The target is FMN reductase [NAD(P)H], or one domain of it: MLHKVAIIMGSTRPNNICTHIAKWVKQTIESSNKIELSIINLADWNLPFLDEPGIAAVHPYEQEHTKAWSQRILSEDGFIFITPQYNWGYPAPLKNAIDYLYKEWNDKNAIIITYGGHGGNKVAGQLKQVLEGGCKMKIMDKMPGITLSHELIKDQIRTDLDKHFQPYTQDIQQAAEQLIAALNTK

The starting design is a 70-residue minibinder: DYEEFEYQVSETIVAVIQYKAESNGFVALFIERVSESGTSILEGMNRKGLTLEEALKLALKKIKEFIADQ

In silico complex, binder last:
């Protein structure tokens, strides 16, 4: 039992699709009974614009919200980042949450999942550079991109969303197998 | 430095609420699965600017939402 993996949702907008994708990803991966997944909504952690006076790699944290965030991230063996593409990048709240910490990310294995009208084809590489280069994370080669149709975005569908994600099941499962293998080899 | 409160959600799940008045009324919630092999954090949140009463009400609301999602 098992490796603990957190899904970090990159969107905090009200009524975001990210929450639906995260729940579907969790359901799809946990069916294998090989990892335990939890979902992080960054809005629950209420991180202001970075307000630590020190450098995360060097100085002890001063703010209580930083210490709580550090504790949350340290509790996990691996991560799945799910993010929309906003203006060719990822949302500001996600960057802010990443920037609060340093050693907590080091050597952690992660999956990047992107979504948008073109599957997040610009943001995937940018986030990978940040996490691998800056945070010293190990990103799985399989990085699923979920293309959202214009109809899906316009509809206020709250049920049966799984049918819109179903075509990506194999991509998600392949990424999960890479993550599980990486967590097992340490 | 924290006032700490525990709420038993089930036989294996406990919610831990930590409140620190001197840090601008800071509350942190961790909902944990406890086993012999250790603990897993299932969900959590933090807020500040709250009285103890407000912090506990908010934490209990989050716990209720967690239970409903199970």
């Amino acid at each position: 039992m098992l490796h603990k993996v957190a899904i970090i949702m990159g969107s905090t907008r009200p009524n975001n699709i990210c929450t639906h994708i995260a729940k579907w990803v969790k359901q799809t991966i946990e069916s294998s009974n090989k990892i335990e997944l939890s979902i992080i909504n960054l809005a629950d952690w209420n991180l202001p614009f970075l307000d630590e006076p020190g450098i995360a790699a060097v100085h002890p944290y001063e703010q209580e919200h930083t210490k709580a965030w550090s504790q949350r991230i340290l509790s996990e063996d691996g991560f799945i980042f799910i993010t929309p593409q906003y203006n060719w990048g990822y949302p500001a709240p996600l960057k802010n949450a990443i920037d609060y910490l340093y050693k907590e990310w080091n050597d952690k294995n992660a999956i990047i999942i992107t979504y948008g009208g073109h599957g997040g084809n610009k943001v995937a590489g940018q986030l990978k550079q940040v996490l691998e280069g800056g945070c010293k994370m190990k990103i799985m080669d399989k990085m699923p991109g979920i293309t959202l149709s214009h109809e899906l975005i316009k509809d206020q569908i709250r049920t049966d969303l799984d049918k819109h994600f179903q075509p990506y099941t194999q991509d998600i499962q392949q990424a999960a197998e890479q993550l599980i293998a990486a967590l097992n080899t340490k | 430095d924290y006032e700490e409160f525990e709420y038993q959600v089930s036989e294996t799940i406990v919610a831990v609420i930590q409140y620190k008045a001197e840090s601008n009324g800071f509350v942190a919630l961790f909902i944990e699965r406890v086993s012999e092999s250790g603990t897993s954090i299932l969900e959590g949140m933090n807020r500040k600017g709250l009285t103890l009463e407000e912090a506990l009400k908010l934490a209990l609301k989050k716990i209720k939402e967690f239970i409903a999602d199970q």

The site on the target combines helix residues (including K23, D44, W45, E64, H65, A68, Q71, R72 and S75), strand residues such as K4, E36 and S38, and loop residues such as M1 and N46. The binder meets it mainly with strands 2, 3 and 4. Each round mutates the best design so far, called the reference, and is compared with it. All structures and outcomes here are computed by a model, so they are plausible predictions that have not been checked by measurement.

## Round 1: N46A

Problem: What happens when N46A shortens a polar side chain on the binder's strand 4?

Solution: The variant ranks better and becomes the reference. Alanine gives up asparagine's hydrogen bond to the backbone of target W45, but still rests against that residue and keeps the backbone-to-backbone bond with target D44. Binder F30 also gains contact with target R72. A small side chain may let the surfaces settle together more closely.

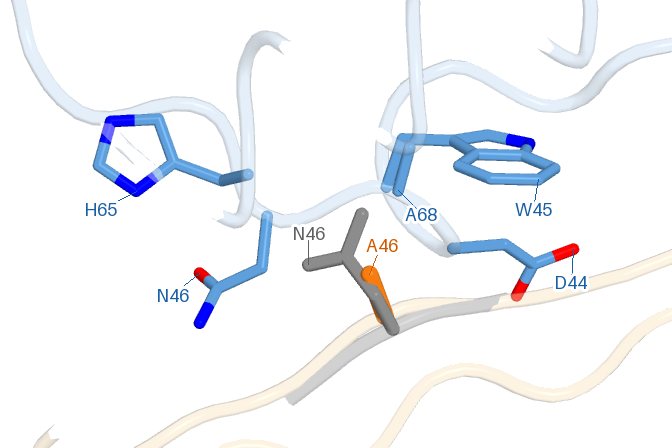
N46A is shown with the old side chain in gray, the new one in orange, and target D44, W45, N46, H65 and A68 in blue. Dashes in these pictures mark polar contacts in a single prediction; the discussion ignores those that don't recur across predictions.

## Round 2: S37E

Problem: S37E puts a longer, acidic side chain in a binder loop. Does the ranking move?

Solution: It stays about level, and the reference is kept. Serine has no stable contact with the target, whereas glutamate reaches target M1. Touching the end of the target chain apparently adds little.

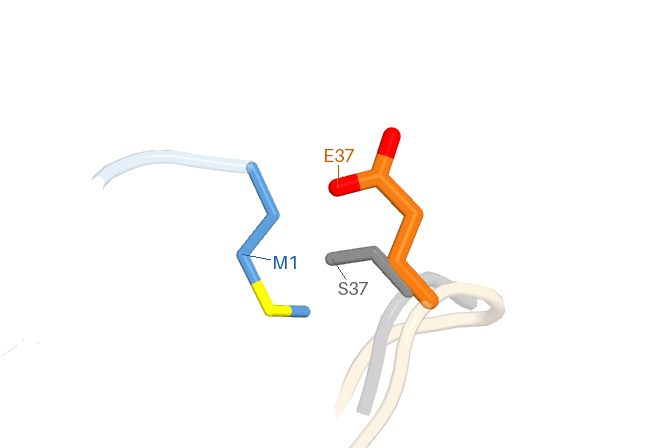
S37E appears beside target M1.

## Round 3: E32K

Problem: E32K reverses a charge on the binder's strand 3. How does the design fare?

Solution: Predicted affinity is higher, and E32K is carried forward. Neither side chain holds a lasting contact with the target, and binder R47 loses its hydrogen bond to the backbone of target D44, so the contacts do not explain the gain. Longer-range electrostatics is one possibility.

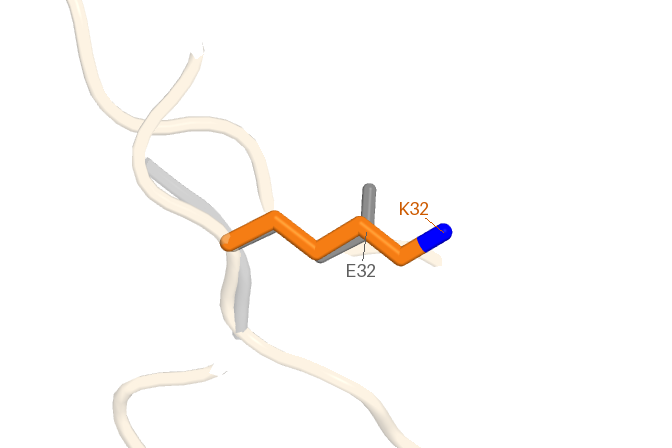
E32K is shown with no target residue near enough to draw.

## Round 4: S37E with K32

Problem: With K32 now in the binder, what does the loop mutation S37E do?

Solution: The ranking is essentially unchanged, so S37 stays. Serine now grazes target M1 and glutamate lies more fully against it, again with no evident benefit.

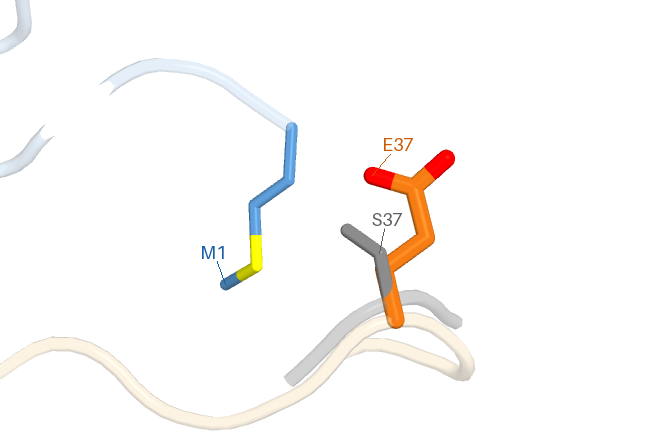
The loop mutation S37E is drawn with target M1.

## Round 5: I41E, L42Y, R47L

Problem: How does the binder respond to I41E, L42Y and R47L together on strand 4?

Solution: It ranks far worse, and the mutations are dropped. In the reference, binder I41 lies against target R72 and S75, binder L42 brushes target E36 and S38, and binder R47 meets target N46. The model cannot place the variant reliably, so its contacts are unknown. Putting a charge at a hydrophobic packing position could be costly, but no single mutation can be blamed.

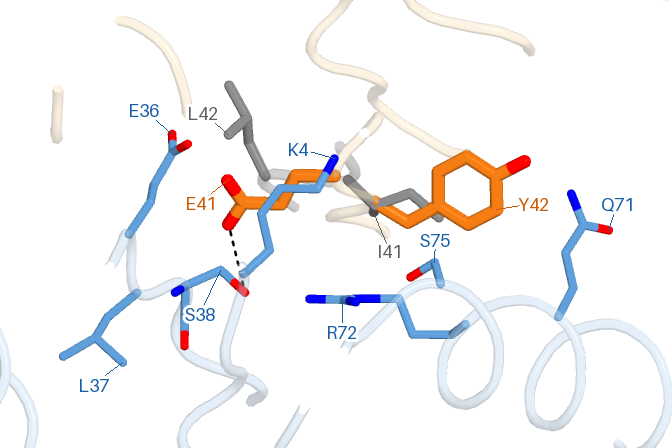
I41E and L42Y are shown among target K4, E36, S38, Q71, R72 and S75.

## Round 6: F30Y

Problem: F30Y adds a hydroxyl to a ring on the binder's strand 3. What follows?

Solution: Predicted affinity is about the same, and F30 remains. Phenylalanine touches target W45, A68, Q71 and R72. Tyrosine keeps W45 and Q71 and hydrogen-bonds to the latter, but loses A68 and R72. The new bond may roughly offset the lost packing.

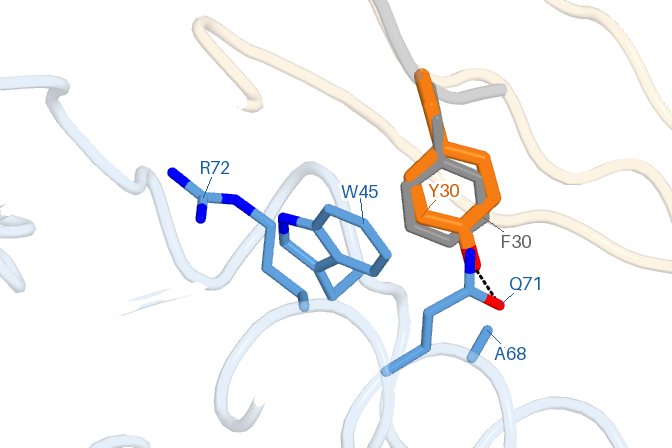
F30Y is drawn with target W45, A68, Q71 and R72.

## Round 7: F26K, S40Q, M45Y

Problem: What comes of combining F26K on the binder's strand 3 with S40Q and M45Y on strand 4?

Solution: The result is far inferior by the score, and the reference stands. Beforehand, binder F26 covers target E64, H65 and A68, binder S40 touches target K4 and hydrogen-bonds to target E36, and binder M45 leans on target D44. Afterward, no trustworthy arrangement of the complex emerges. Disturbing several contact points at once may be too much, though their shares cannot be separated.

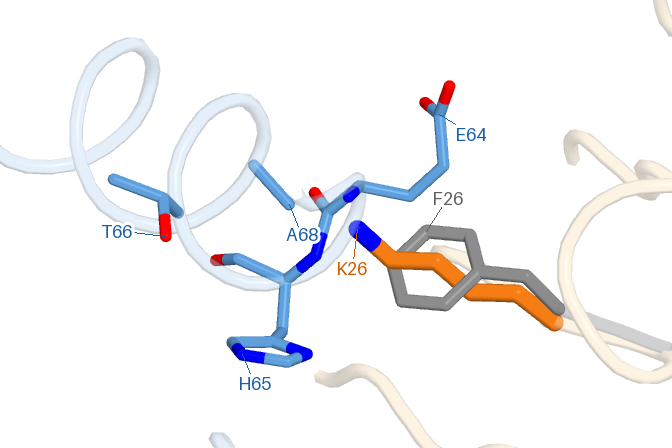
F26K is overlaid on the reference's pose, with target E64, H65, T66 and A68.

## Round 8: I41L

Problem: I41L exchanges one isomer for another on the binder's strand 4. Does it matter?

Solution: The modelled interaction gets weaker, so I41 is retained. Leucine still meets target R72 and S75, but binder F26 loses target A68 and binder F30 loses target R72. Isoleucine branches nearer the backbone, a shape that suits strands and may help seat these rings.

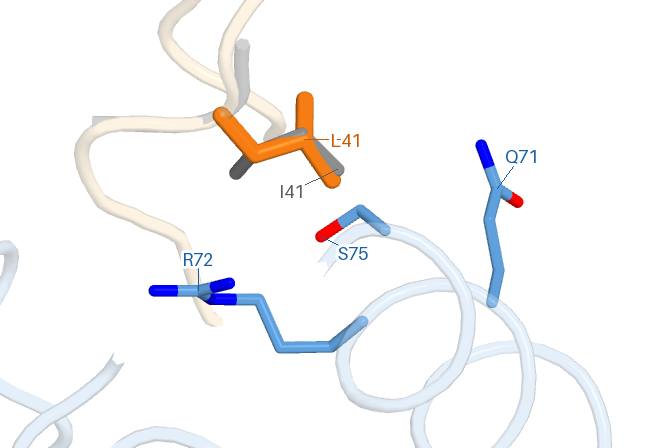
I41L is shown next to target Q71, R72 and S75.

## Round 9: E43D

Problem: E43D shortens an acidic side chain on the binder's strand 4. What is the effect?

Solution: The variant is superior by the score and takes over as the reference. Both glutamate and aspartate sit near target D44, which shares their negative charge. The shorter side chain may ease the repulsion, although the listed pairing persists and the contacts alone do not settle the reason.

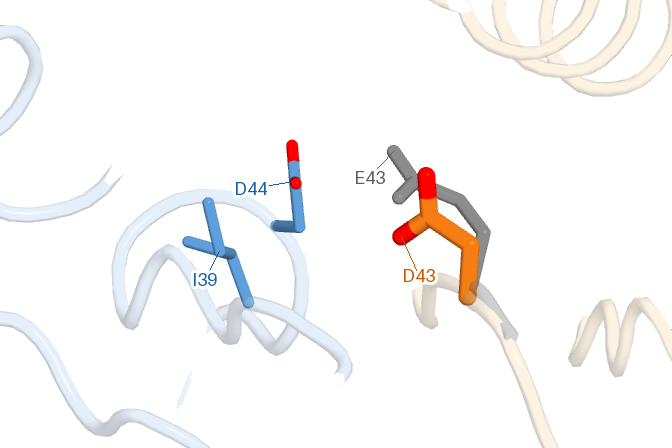
E43D appears with target I39 and D44.

## Round 10: S35T, R47N, L56K

Problem: The binder receives S35T on strand 3, R47N on strand 4 and L56K on its helix. Where does it rank?

Solution: It ranks better, and all three mutations enter the reference. Binder N47 contacts target N46 as arginine does. Binder T35 loses serine's faint touch on target M1, binder S37 also loses contact with M1, and position 56 has no persistent target contact before or after. These changes offer no clear explanation, and the credit belongs to the set.

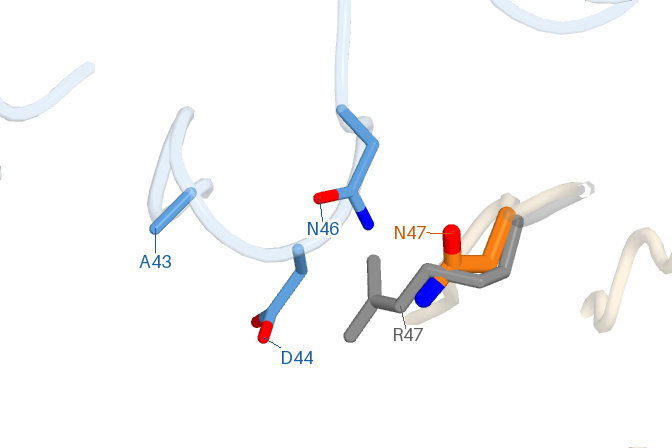
R47N is drawn with target A43, D44 and N46.

## Round 11: F26Y

Problem: How does adding a ring hydroxyl through F26Y, on the binder's strand 3, affect the design?

Solution: Predicted affinity is lower, and F26 stays. Tyrosine preserves the packing against target E64 and H65 and adds a hydrogen bond to the backbone of E64. One possible reading is that this bond does not repay the cost of taking the hydroxyl out of water.

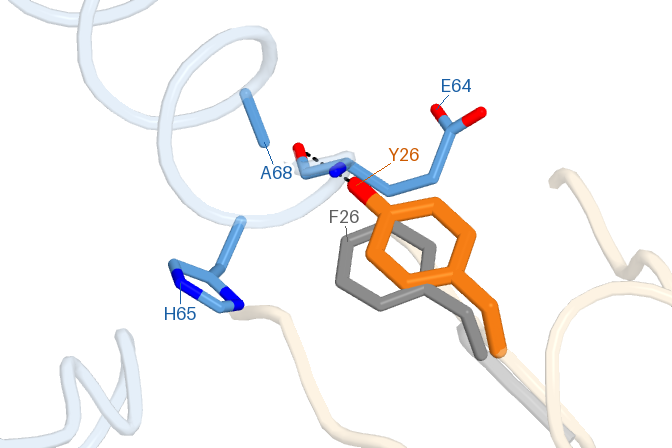
F26Y is shown beside target E64, H65 and A68.

## Round 12: E11K, S40T, M45F

Problem: What results from E11K in a binder loop, together with S40T and M45F on strand 4?

Solution: The combination ranks worse and is set aside. Binder position 11 has no stable target contact in either form, and F45 rests on target D44 as methionine does. Binder T40 still touches target K4 but lacks the hydrogen bond to target E36, while binder D69 loses a salt bridge with target K23. Either loss could contribute.

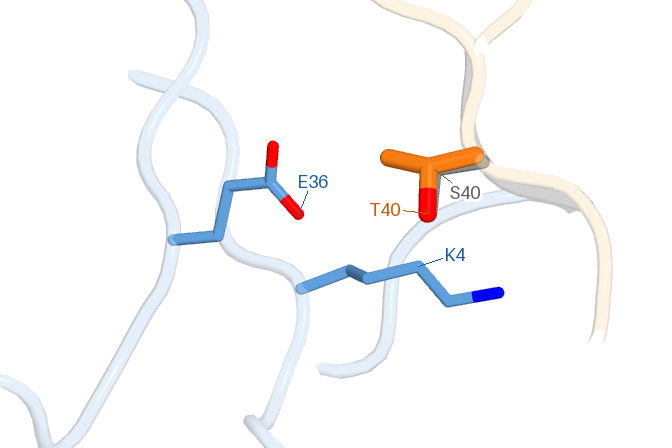
S40T is drawn with target K4 and E36.

## Round 13: S40T

Problem: What does S40T, which adds a methyl group on the binder's strand 4, do alone?

Solution: It weakens the modelled interaction, so S40 is kept. Once more, contact with target K4 survives and the hydrogen bond to target E36 disappears. Threonine has a hydroxyl too, but its methyl may prevent the orientation needed for bonding. This mutation could therefore account for at least part of the previous round's decline.

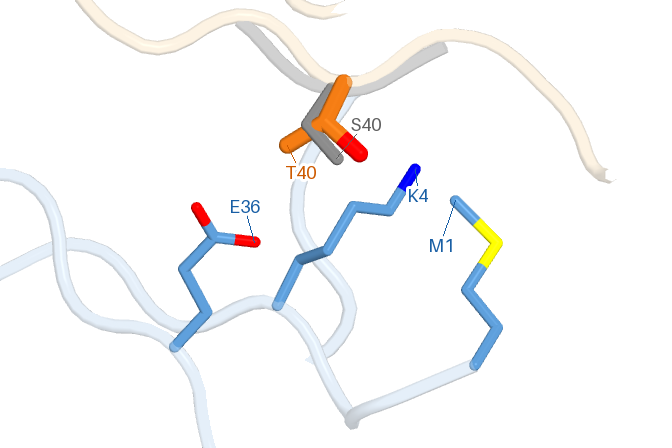
S40T appears with target M1, K4 and E36.

## Round 14: N47M

Problem: N47M replaces an amide with a flexible, nonpolar side chain on the binder's strand 4. How does it compare?

Solution: The two designs rank about equally, leaving N47 in place. Asparagine sits against target N46, while methionine only skims it. Close packing here seems to count for little.

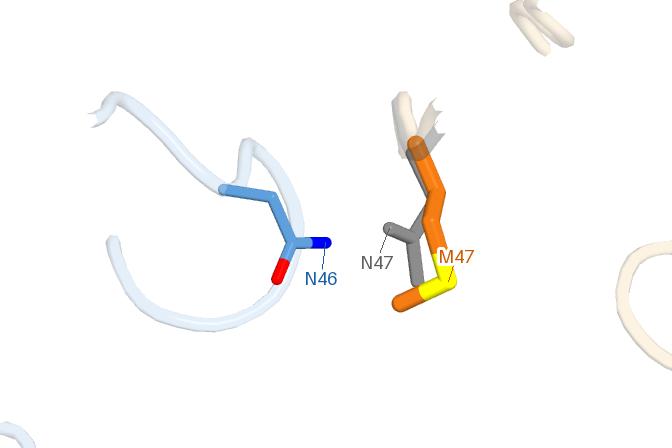
N47M is shown near target N46.

## Round 15: K20E, R33P, L42F

Problem: K20E, R33P and L42F alter the binder's strands 2, 3 and 4, respectively. What is their joint effect?

Solution: Predicted affinity is far lower, and none is adopted. The reference has salt bridges from binder K20 to target E64 and from binder R33 to target E36, while binder L42 lightly contacts target E36, S38 and R72. The variant's placement is too uncertain to read. Glutamate could repel E64, and proline removes a positive charge and tends to disrupt strands, but neither effect is isolated.

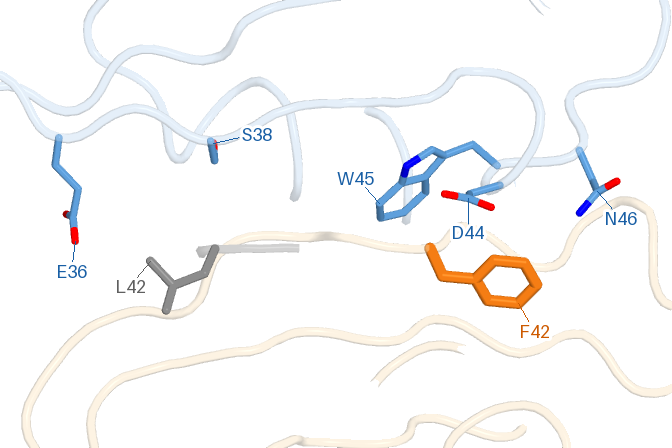
L42F is overlaid on the reference's pose, with target E36, S38, D44, W45 and N46.

## Round 16: F26W

Problem: F26W enlarges an aromatic side chain on the binder's strand 3. How does the ranking respond?

Solution: The variant is inferior by the score, and the reference holds. Phenylalanine lies against target E64 and H65, whereas tryptophan contacts E64 and A68. Losing H65 may matter, but tyrosine keeps it and also ranks worse. Together, the results suggest a spot suited to a compact, wholly nonpolar ring.

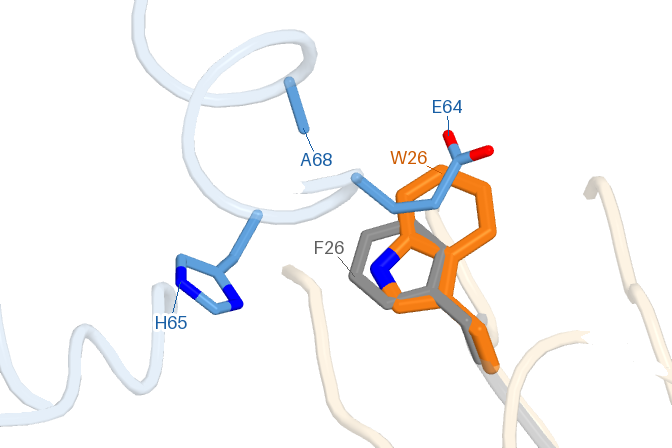
F26W is drawn with target E64, H65 and A68.

## Round 17: I41E, G44L, D69G

Problem: What happens with I41E and G44L on the binder's strand 4, plus D69G on its helix?

Solution: The modelled interaction gets much weaker, and the set is discarded. In the reference, binder I41 contacts target R72 and S75, binder G44 just reaches target D44 and W45, and binder D69 pairs with target K23. The model finds no dependable fit for the variant. Lost packing, crowding by leucine and removal of the salt bridge are all plausible causes. Both variants containing I41E fall sharply, but neither tests it alone.

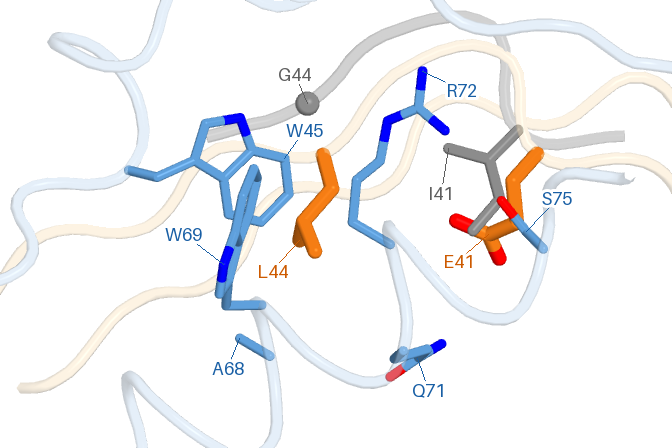
I41E and G44L are overlaid on the reference's pose, with target W45, A68, W69, Q71, R72 and S75.

## Round 18: S40W

Problem: S40W swaps a small hydroxyl side chain for a large aromatic one on the binder's strand 4. What is the outcome?

Solution: The design ranks worse, so serine remains. Tryptophan maintains contact with target K4 but makes no hydrogen bond to target E36. Threonine, with a very different shape, loses the same bond, which supports the inference that this bond is what favors serine.

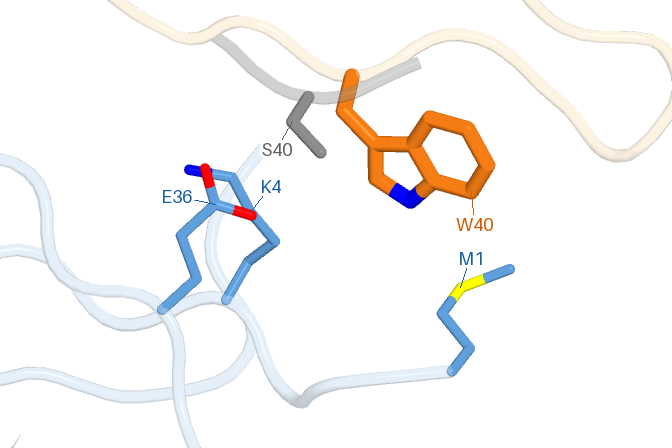
S40W is shown with target M1, K4 and E36.

## What this target wants

The best design overall carries E32K, S35T, E43D, A46 in place of asparagine (N46A), R47N and L56K. It ranks far better than the start, and its interface is predicted with confidence.

Its sequence is: DYEEFEYQVSETIVAVIQYKAESNGFVALFIKRVTESGTSILDGMANKGLTLEEAKKLALKKIKEFIADQ

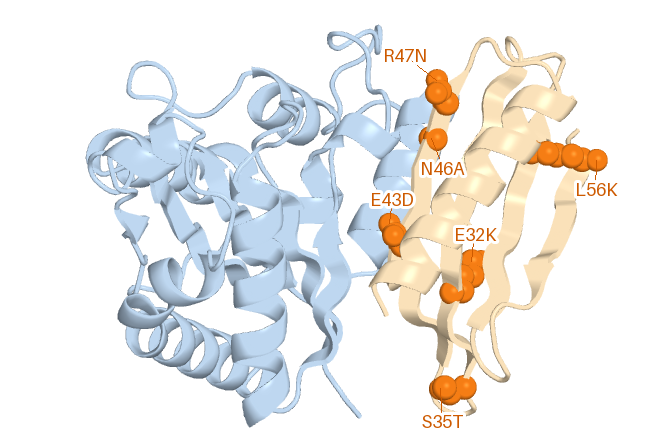
The whole final complex is shown with the target in pale blue, the binder in pale orange, and side chains that differ from the start as orange spheres.

The predictions favor closely fitted hydrophobic side chains against the target's helices: binder F26 on target E64 and H65, binder F30 on target W45, A68, Q71 and R72, and binder I41 on target R72 and S75. Position 26 prefers phenylalanine to tyrosine or tryptophan, position 30 tolerates tyrosine, and position 41 prefers isoleucine to leucine.

At several other positions on the binder's strand 4, they favor small residues. Serine at 40 hydrogen-bonds to target E36, and alanine at 46 rests on target W45 while its backbone bonds to target D44 and N46. At binder position 43, aspartate outranks glutamate, while position 47 accepts asparagine or methionine about equally.

The final model also has salt bridges from binder K20, R33, K62 and D69 to target E64, E36, D44 and K23, respectively, though none is tested alone. The predictions argue against enlarging binder residues 26 or 40, and against combinations that put charges at the hydrophobic positions or disrupt several salt bridges together. They show no clear reward for reaching toward target M1, or for a new hydrogen bond that comes at the expense of packing.